Designing a minibinder for a YtzC family protein

The target is a YtzC family protein from Robertmurraya, possibly a single domain of it.

Target sequence: MATHQSMINLFERCNAVLRNAETQFNISSRQDHFNDENLDIAMRELEDAYNDVAKMALSANEVQREDLHRMRLQIQQLQNQMTLLDR

Starting binder sequence: MSRRERRILRRLRNNIADFPSILADIERTLRRSGTPDPAALEILRDTLQSFVRFVREAIRELRREA

Here is the predicted structure of the unmutated complex.
Amino acid sequence: MATHQSMINLFERCNAVLRNAETQFNISSRQDHFNDENLDIAMRELEDAYNDVAKMALSANEVQREDLHRMRLQIQQLQNQMTLLDR
Amino acid sequence: MSRRERRILRRLRNNIADFPSILADIERTLRRSGTPDPAALEILRDTLQSFVRFVREAIRELRREA
């Protein structure tokens, strides 16, 4: 069973990664300032977060697993959107 | 094949490759409850819908690049 604190720490990190990736996605989609390096960094952070969520799910209880699945889906959706950018 | 096309195909492959793991995790959630949990089924539905949406978008983008 994943600990309560480890779930809190993971979700805080995932939400921070999502916020940064959303910021970089919005900048890039407007093309006001396009920085491939920042976008690549955000993408790597999303990948790391996705893998950490998948790993935590292995030890999660039923309620925790539902929360992890929704977080995993949020990350995947943003990864997919960012991949479609014309770079 | 363009760099963008390679990225799109790679992301599609990654989505497909992850599906068995995602389904297994959702299935484990369903089996652990004594009663089927509608929230787990909603997560499954949302995951499938998200993937279908991405496939449609990817097809559109790959056709534009062709």

All structures and effects on binding described here are predicted by computer, and none has been measured.

Q: The binder's Arg11, in its first helix, lies against target Gln79, Asn80 and Thr83. Its Ile43, in the second helix, rests on target Glu66, His69 and Arg70. What happens with Arg11Ala and Ile43Ala together?

A: Predicted binding is far weaker, so the starting design remains the current lead. No reliable bound arrangement emerges. Alanine probably leaves too little side chain to fill one or both sites, but the pair cannot show which matters more.

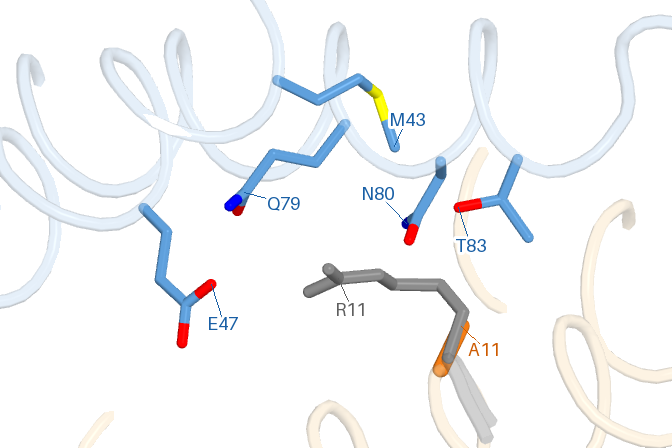
Arg11Ala near target Gln79, Asn80 and Thr83, with the old side chain in gray, the new one in orange and target residues in blue. These views use one predicted model apiece and draw its polar contacts as dashes; a bond that most other predictions lack is treated as absent in the text.

Q: What does Ile43Asp do alone, placing a negative charge where the binder touches target Glu66, His69 and Arg70?

A: It is expected to hurt and is not kept. Asp43 touches target His69 and makes a backbone hydrogen bond with it, but loses Glu66 and Arg70. No salt bridge to Arg70 forms, and repulsion from Glu66 may help explain the lost contacts.

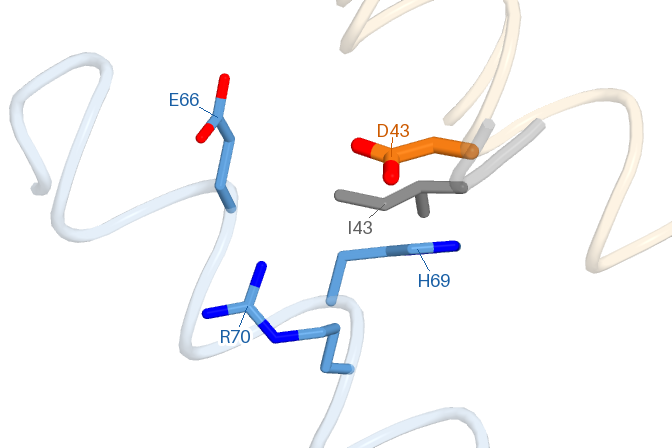
Ile43Asp beside target Glu66, His69 and Arg70.

Q: Glu57, in the binder's second helix, leans on target Leu84. How does Glu57Gln compare?

A: Predicted affinity is about the same, and the current lead stays. Gln57 still touches the leucine, suggesting that this contact needs no negative charge. Elsewhere, binder Asn15 loses a hydrogen bond to target Gln76 at no clear cost.

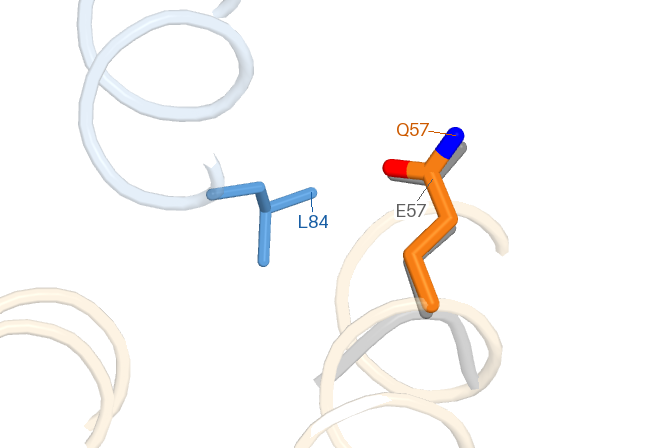
Glu57Gln beside target Leu84.

Q: Binder Asn15, in the first helix, hydrogen bonds to target Gln76 and Asn80. Binder Phe54, in the second, covers target Asn80 and Leu84. What follows from Asn15Ser with Phe54Gln?

A: The design is far inferior by the score and is dropped. It has no dependable pose from which to read contacts. Serine has less reach than asparagine, and glutamine lacks a broad nonpolar face to set against Leu84, so either could be responsible.

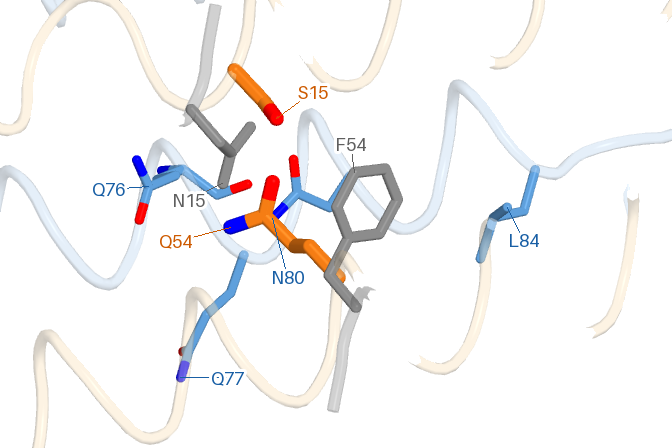
Asn15Ser and Phe54Gln overlaid on the earlier design's pose, with target Gln76, Gln77, Asn80 and Leu84.

Q: In the binder's second helix, Ala40 only grazes target Glu66, while Ile43 meets target Glu66, His69 and Arg70. What is the effect of Ala40Arg with Ile43Val?

A: Predicted affinity is much lower, and neither substitution is kept. Arg40 ends up near the like charge of target Arg70, and Val43 has no consistent partner. Binder Asp25 also loses its salt bridge to target Arg72, although binder Asp18 gains one. Repulsion and lost packing are both plausible causes.

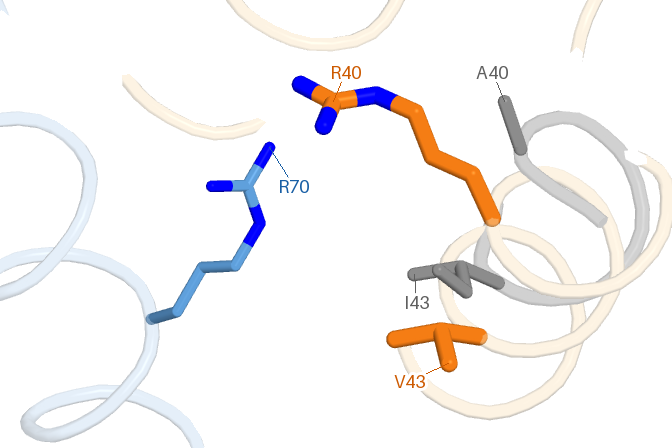
Ala40Arg and Ile43Val near target Arg70, with the old binder overlaid on the new pose.

Q: Ser21, in the binder's first helix, hydrogen bonds to target Arg72. Ser50, in the second, touches and hydrogen bonds to target Gln77. How do Ser21Asp and Ser50Asn fare?

A: Predicted binding is stronger, and this design becomes the current lead. Asp21 forms a salt bridge with target Arg72, while Asn50 gives up the Gln77 hydrogen bond but nestles against both Leu73 and Gln77. Charge pairing and fuller packing could each contribute, and neither substitution is tested alone.

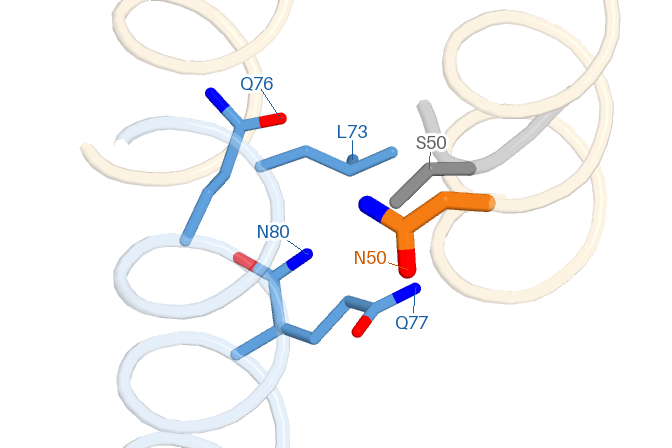
Ser50Asn among target Leu73, Gln76, Gln77 and Asn80.

Q: Binder Ile43 still sits against target Glu66, His69 and Arg70, and binder Glu57 against target Leu84. What comes of Ile43Asn with Glu57Val?

A: The pair is expected to hurt badly and is discarded. Val57 maintains contact with Leu84, whereas Asn43 merely brushes His69. That makes position 43 the likelier source of the loss, though the valine cannot be cleared.

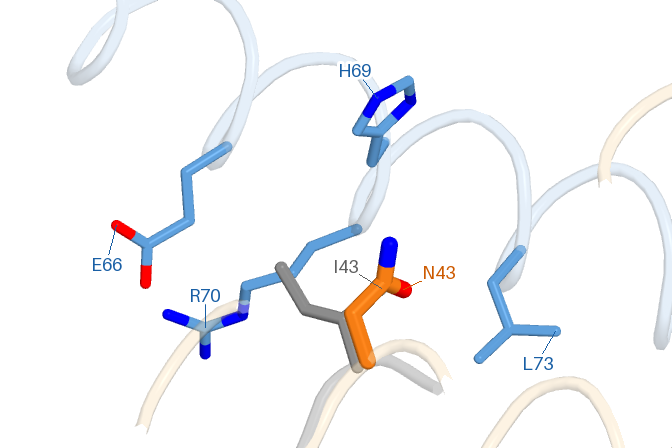
Ile43Asn near target Glu66, His69, Arg70 and Leu73.

Q: Arg4, near the start of the binder's first helix, hydrogen bonds to the backbone of target Leu84 and Asp86 and lies along Arg87. What does Arg4Ile do?

A: Predicted affinity is lower, so arginine stays. Ile4 makes only glancing contact with target Thr83 and Asp86. Arginine's long, hydrogen-donating side chain probably suits the exposed backbone at the target's tail, which isoleucine's side chain cannot bond to.

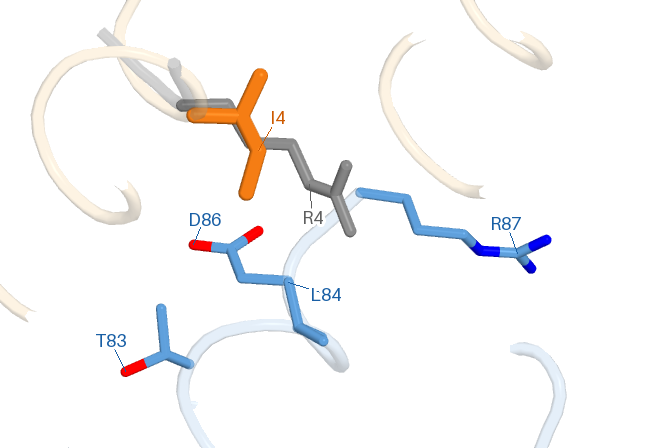
Arg4Ile near target Thr83, Leu84, Asp86 and Arg87.

Q: What about Ile43Thr, which puts a hydroxyl group where the binder meets target Glu66, His69 and Arg70?

A: The design is about level by the score, and the current lead is retained. Thr43 hydrogen bonds to target Glu66 and Arg70 and stays snug against Arg70. These bonds may make up for lost packing. The position apparently tolerates polarity if both residues remain engaged, which aspartate, valine and asparagine do not achieve in their designs.

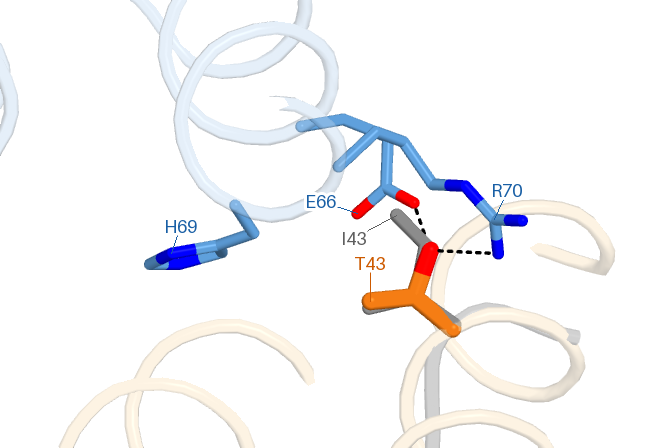
Ile43Thr beside target Glu66, His69 and Arg70.

Q: In the binder's first helix, Asn15 touches target Gln76 and hydrogen bonds to Asn80, while Ile22 rests on target His69. How do Asn15Tyr and Ile22His compare?

A: Predicted binding is essentially unchanged, and the pair is not adopted. Tyr15 stays against Gln76 without the bond to Asn80. His22 instead touches target Arg72 and hydrogen bonds to Gln76. Gains and losses may cancel, or both substitutions may be neutral.

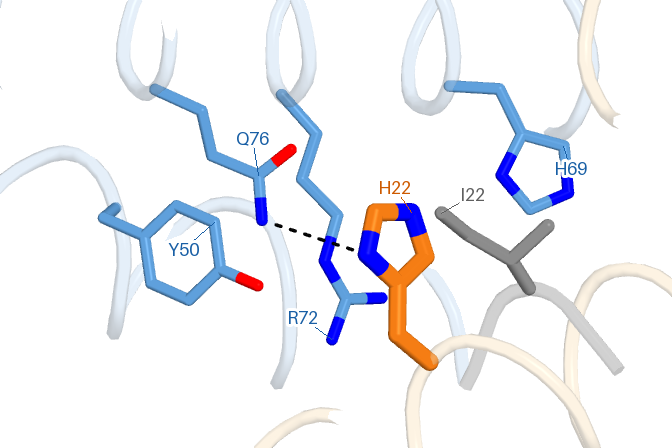
Ile22His with target Tyr50, His69, Arg72 and Gln76, the old binder overlaid on the new pose.

Q: Arg64, near the end of the binder's second helix, lies close to target Arg87, another positive charge. What does the reversal Arg64Glu bring?

A: Predicted affinity hardly moves, so the current lead stands. The like-charge pairing disappears, but Glu64 finds no lasting partner. Charges at this outer edge may be too mobile and exposed to water to matter much.

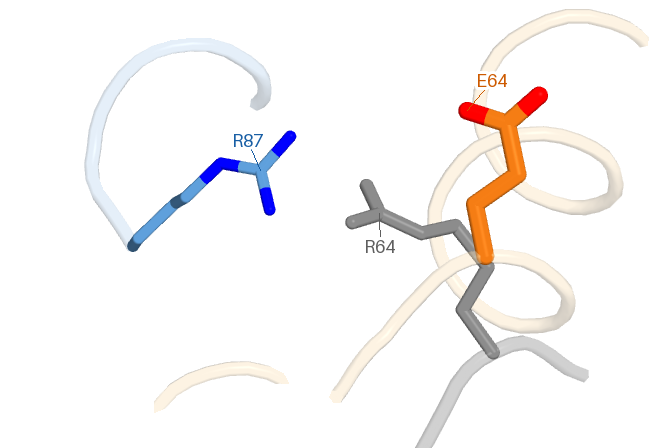
Arg64Glu near target Arg87.

Q: Asp25, in the binder's first helix, now touches and forms a salt bridge with target Arg65, and hydrogen bonds to His69. What happens with the longer Asp25Glu?

A: It is expected to make little difference and is not carried forward. Glu25 preserves the salt bridge, loses the His69 bond and approaches the negative target residues Glu62 and Glu66. Pairing with Arg65 may be the main job here, and either acid can do it.

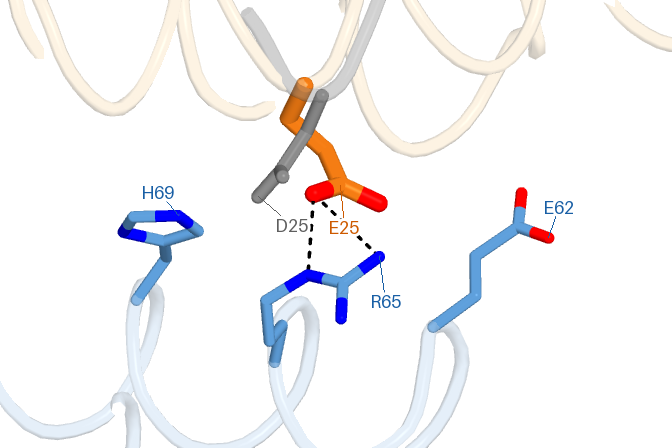
Asp25Glu among target Glu62, Arg65 and His69.

Q: Binder Asn15 lies against target Gln76 and hydrogen bonds to Asn80. How does Asn15Gln, the same amide on a longer arm, perform?

A: This design is inferior by the score, and asparagine is retained. Gln15 still bonds to Asn80 but leaves Gln76, and binder Arg4 and Arg7 lose backbone hydrogen bonds to target Asp86. Since the tolerated tyrosine design keeps the Gln76 contact, that packing may matter more than the Asn80 bond, and length alone is unlikely to be the problem.

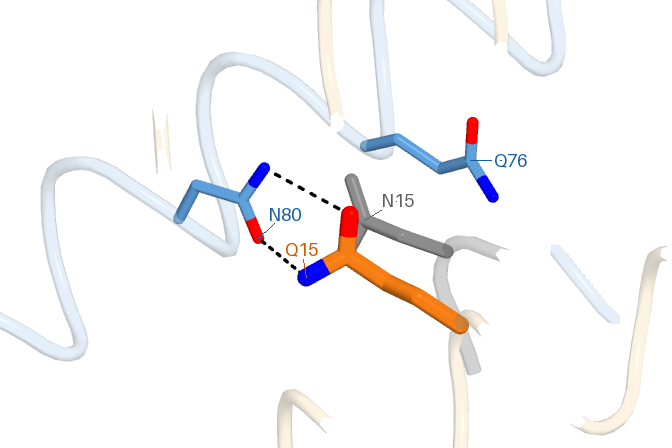
Asn15Gln beside target Gln76 and Asn80.

Q: Binder Ala40 scarcely reaches target Glu66. What is the effect of Ala40Leu?

A: The substitution is expected to help, and the design becomes the current lead. Leu40 settles against Glu66, as does neighboring binder Ala39, and binder Asp18 gains a backbone hydrogen bond with target Arg72. Leucine probably fills spare room beside the carbon portion of the glutamate, showing how a charged residue can offer a packing surface.

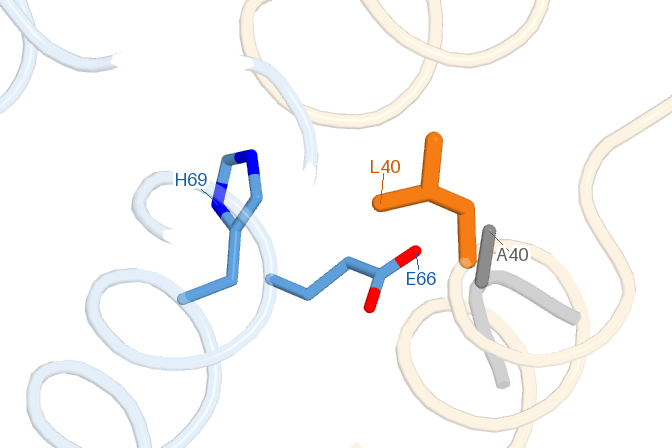
Ala40Leu near target Glu66 and His69.

Q: Ile8, in the binder's first helix, lightly touches target Thr83 and Leu84, and binder Phe54 lies over target Asn80 and Leu84. What do Ile8Leu and Phe54Ile do?

A: Predicted binding is weaker, and both are set aside. Each new residue has the same partners as before, so the local contacts do not explain the result. Isoleucine may cover the site less fully than an aromatic ring. Binder Asp18 also loses its packing and backbone bond with target Arg72.

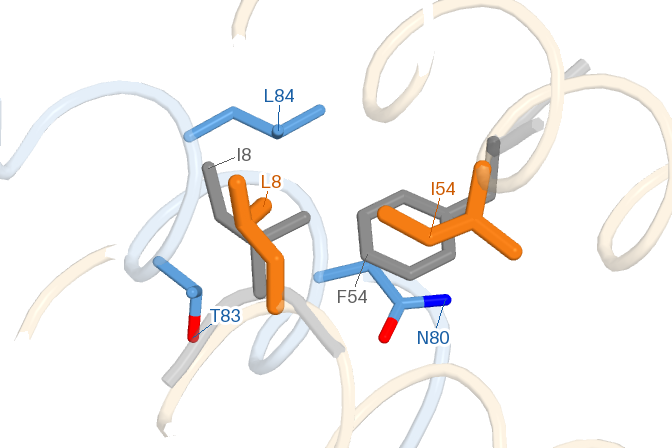
Ile8Leu and Phe54Ile near target Asn80, Thr83 and Leu84.

Q: Binder Leu40 sits against target Glu66. How does the larger Leu40Tyr fare?

A: Predicted affinity falls sharply, so leucine stays. Tyr40 touches target Glu62, Glu66 and His69 and hydrogen bonds to the Glu62 backbone. However, binder Asp46 loses its salt bridge to target Arg70, Thr29 its contact with Glu62, and Asp18 its backbone bond with Arg72. The ring probably displaces the binder, costing more than its own contacts repay.

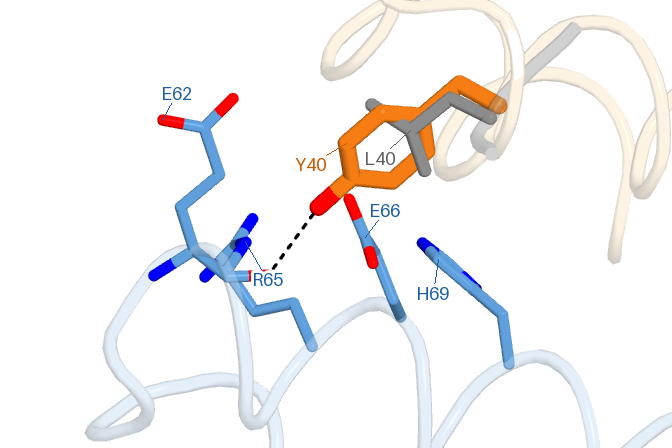
Leu40Tyr among target Glu62, Arg65, Glu66 and His69.

Q: Binder Arg4 now hydrogen bonds to the backbone of target Leu84 and Leu85 and touches Asp86. A helical turn away, binder Arg7 skims target Thr83 and Arg87. What results from Arg4Thr with Arg7Trp?

A: The design is inferior by the score and is not kept. Thr4 only just reaches target Asp86, and Trp7 makes faint contact with target Glu47 and Thr83. Loss of the backbone bonds is a likely cause, consistent with Arg4Ile, though tryptophan may contribute.

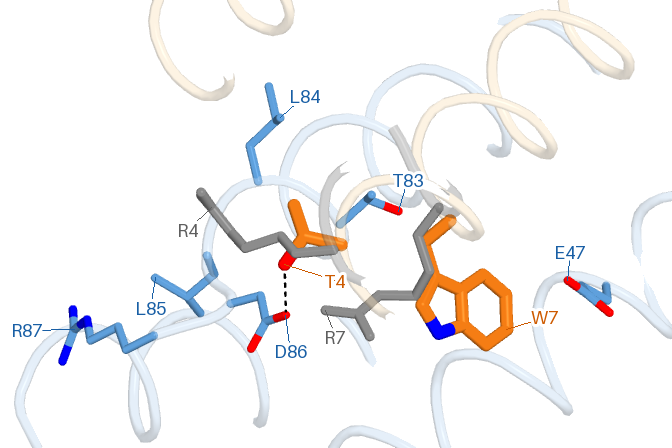
Arg4Thr and Arg7Trp near target Glu47, Thr83, Leu84, Leu85, Asp86 and Arg87.

The best design overall carries Ser21Asp, Ser50Asn and Ala40Leu. Its predicted binding is far stronger than that of the starting design, and its interface is modelled with confidence.

Final binder sequence: MSRRERRILRRLRNNIADFPDILADIERTLRRSGTPDPALLEILRDTLQNFVRFVREAIRELRREA

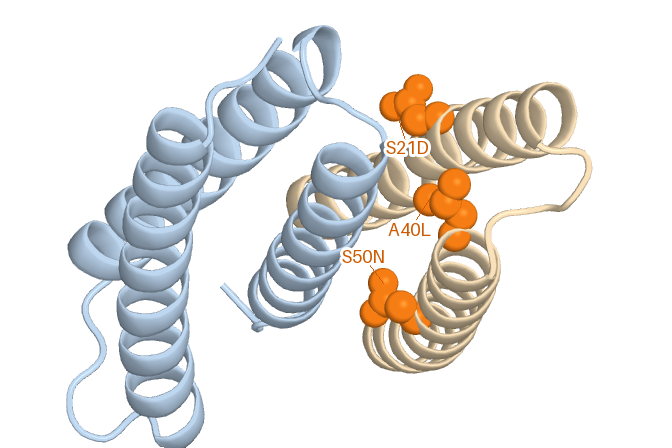
The final complex, with the target in pale blue, the binder in pale orange and side chains that differ from the start as orange spheres.

The predictions favor a binder whose two helices follow the target from Glu62 to its tail. On the first helix, acids at binder positions 18, 21 and 25 pair with target Arg72 and Arg65. Arg4 supplies the reach to bond with the tail's backbone, Arg11 lies along target Gln79, Asn80 and Thr83, and position 15 seems to need a side chain that stays against target Gln76.

On the second helix, the predictions favor leucine at binder position 40 against target Glu66, and isoleucine or threonine at 43 to engage Glu66 and Arg70. Binder Asp46 pairs with target Arg70, Asn50 fits against target Leu73, Gln76 and Gln77, and Phe54 covers target Asn80 and Leu84. The evidence for positions 11, 21, 50 and 54 comes only from paired substitutions, while charge appears to matter little at 57 and 64.

The predictions argue against shortening binder Arg4, against glutamine at 15, against tyrosine and possibly arginine at 40, and against residues at 43 that lose hold of target Glu66 and Arg70. They favor filling spare room without disturbing the contacts around it.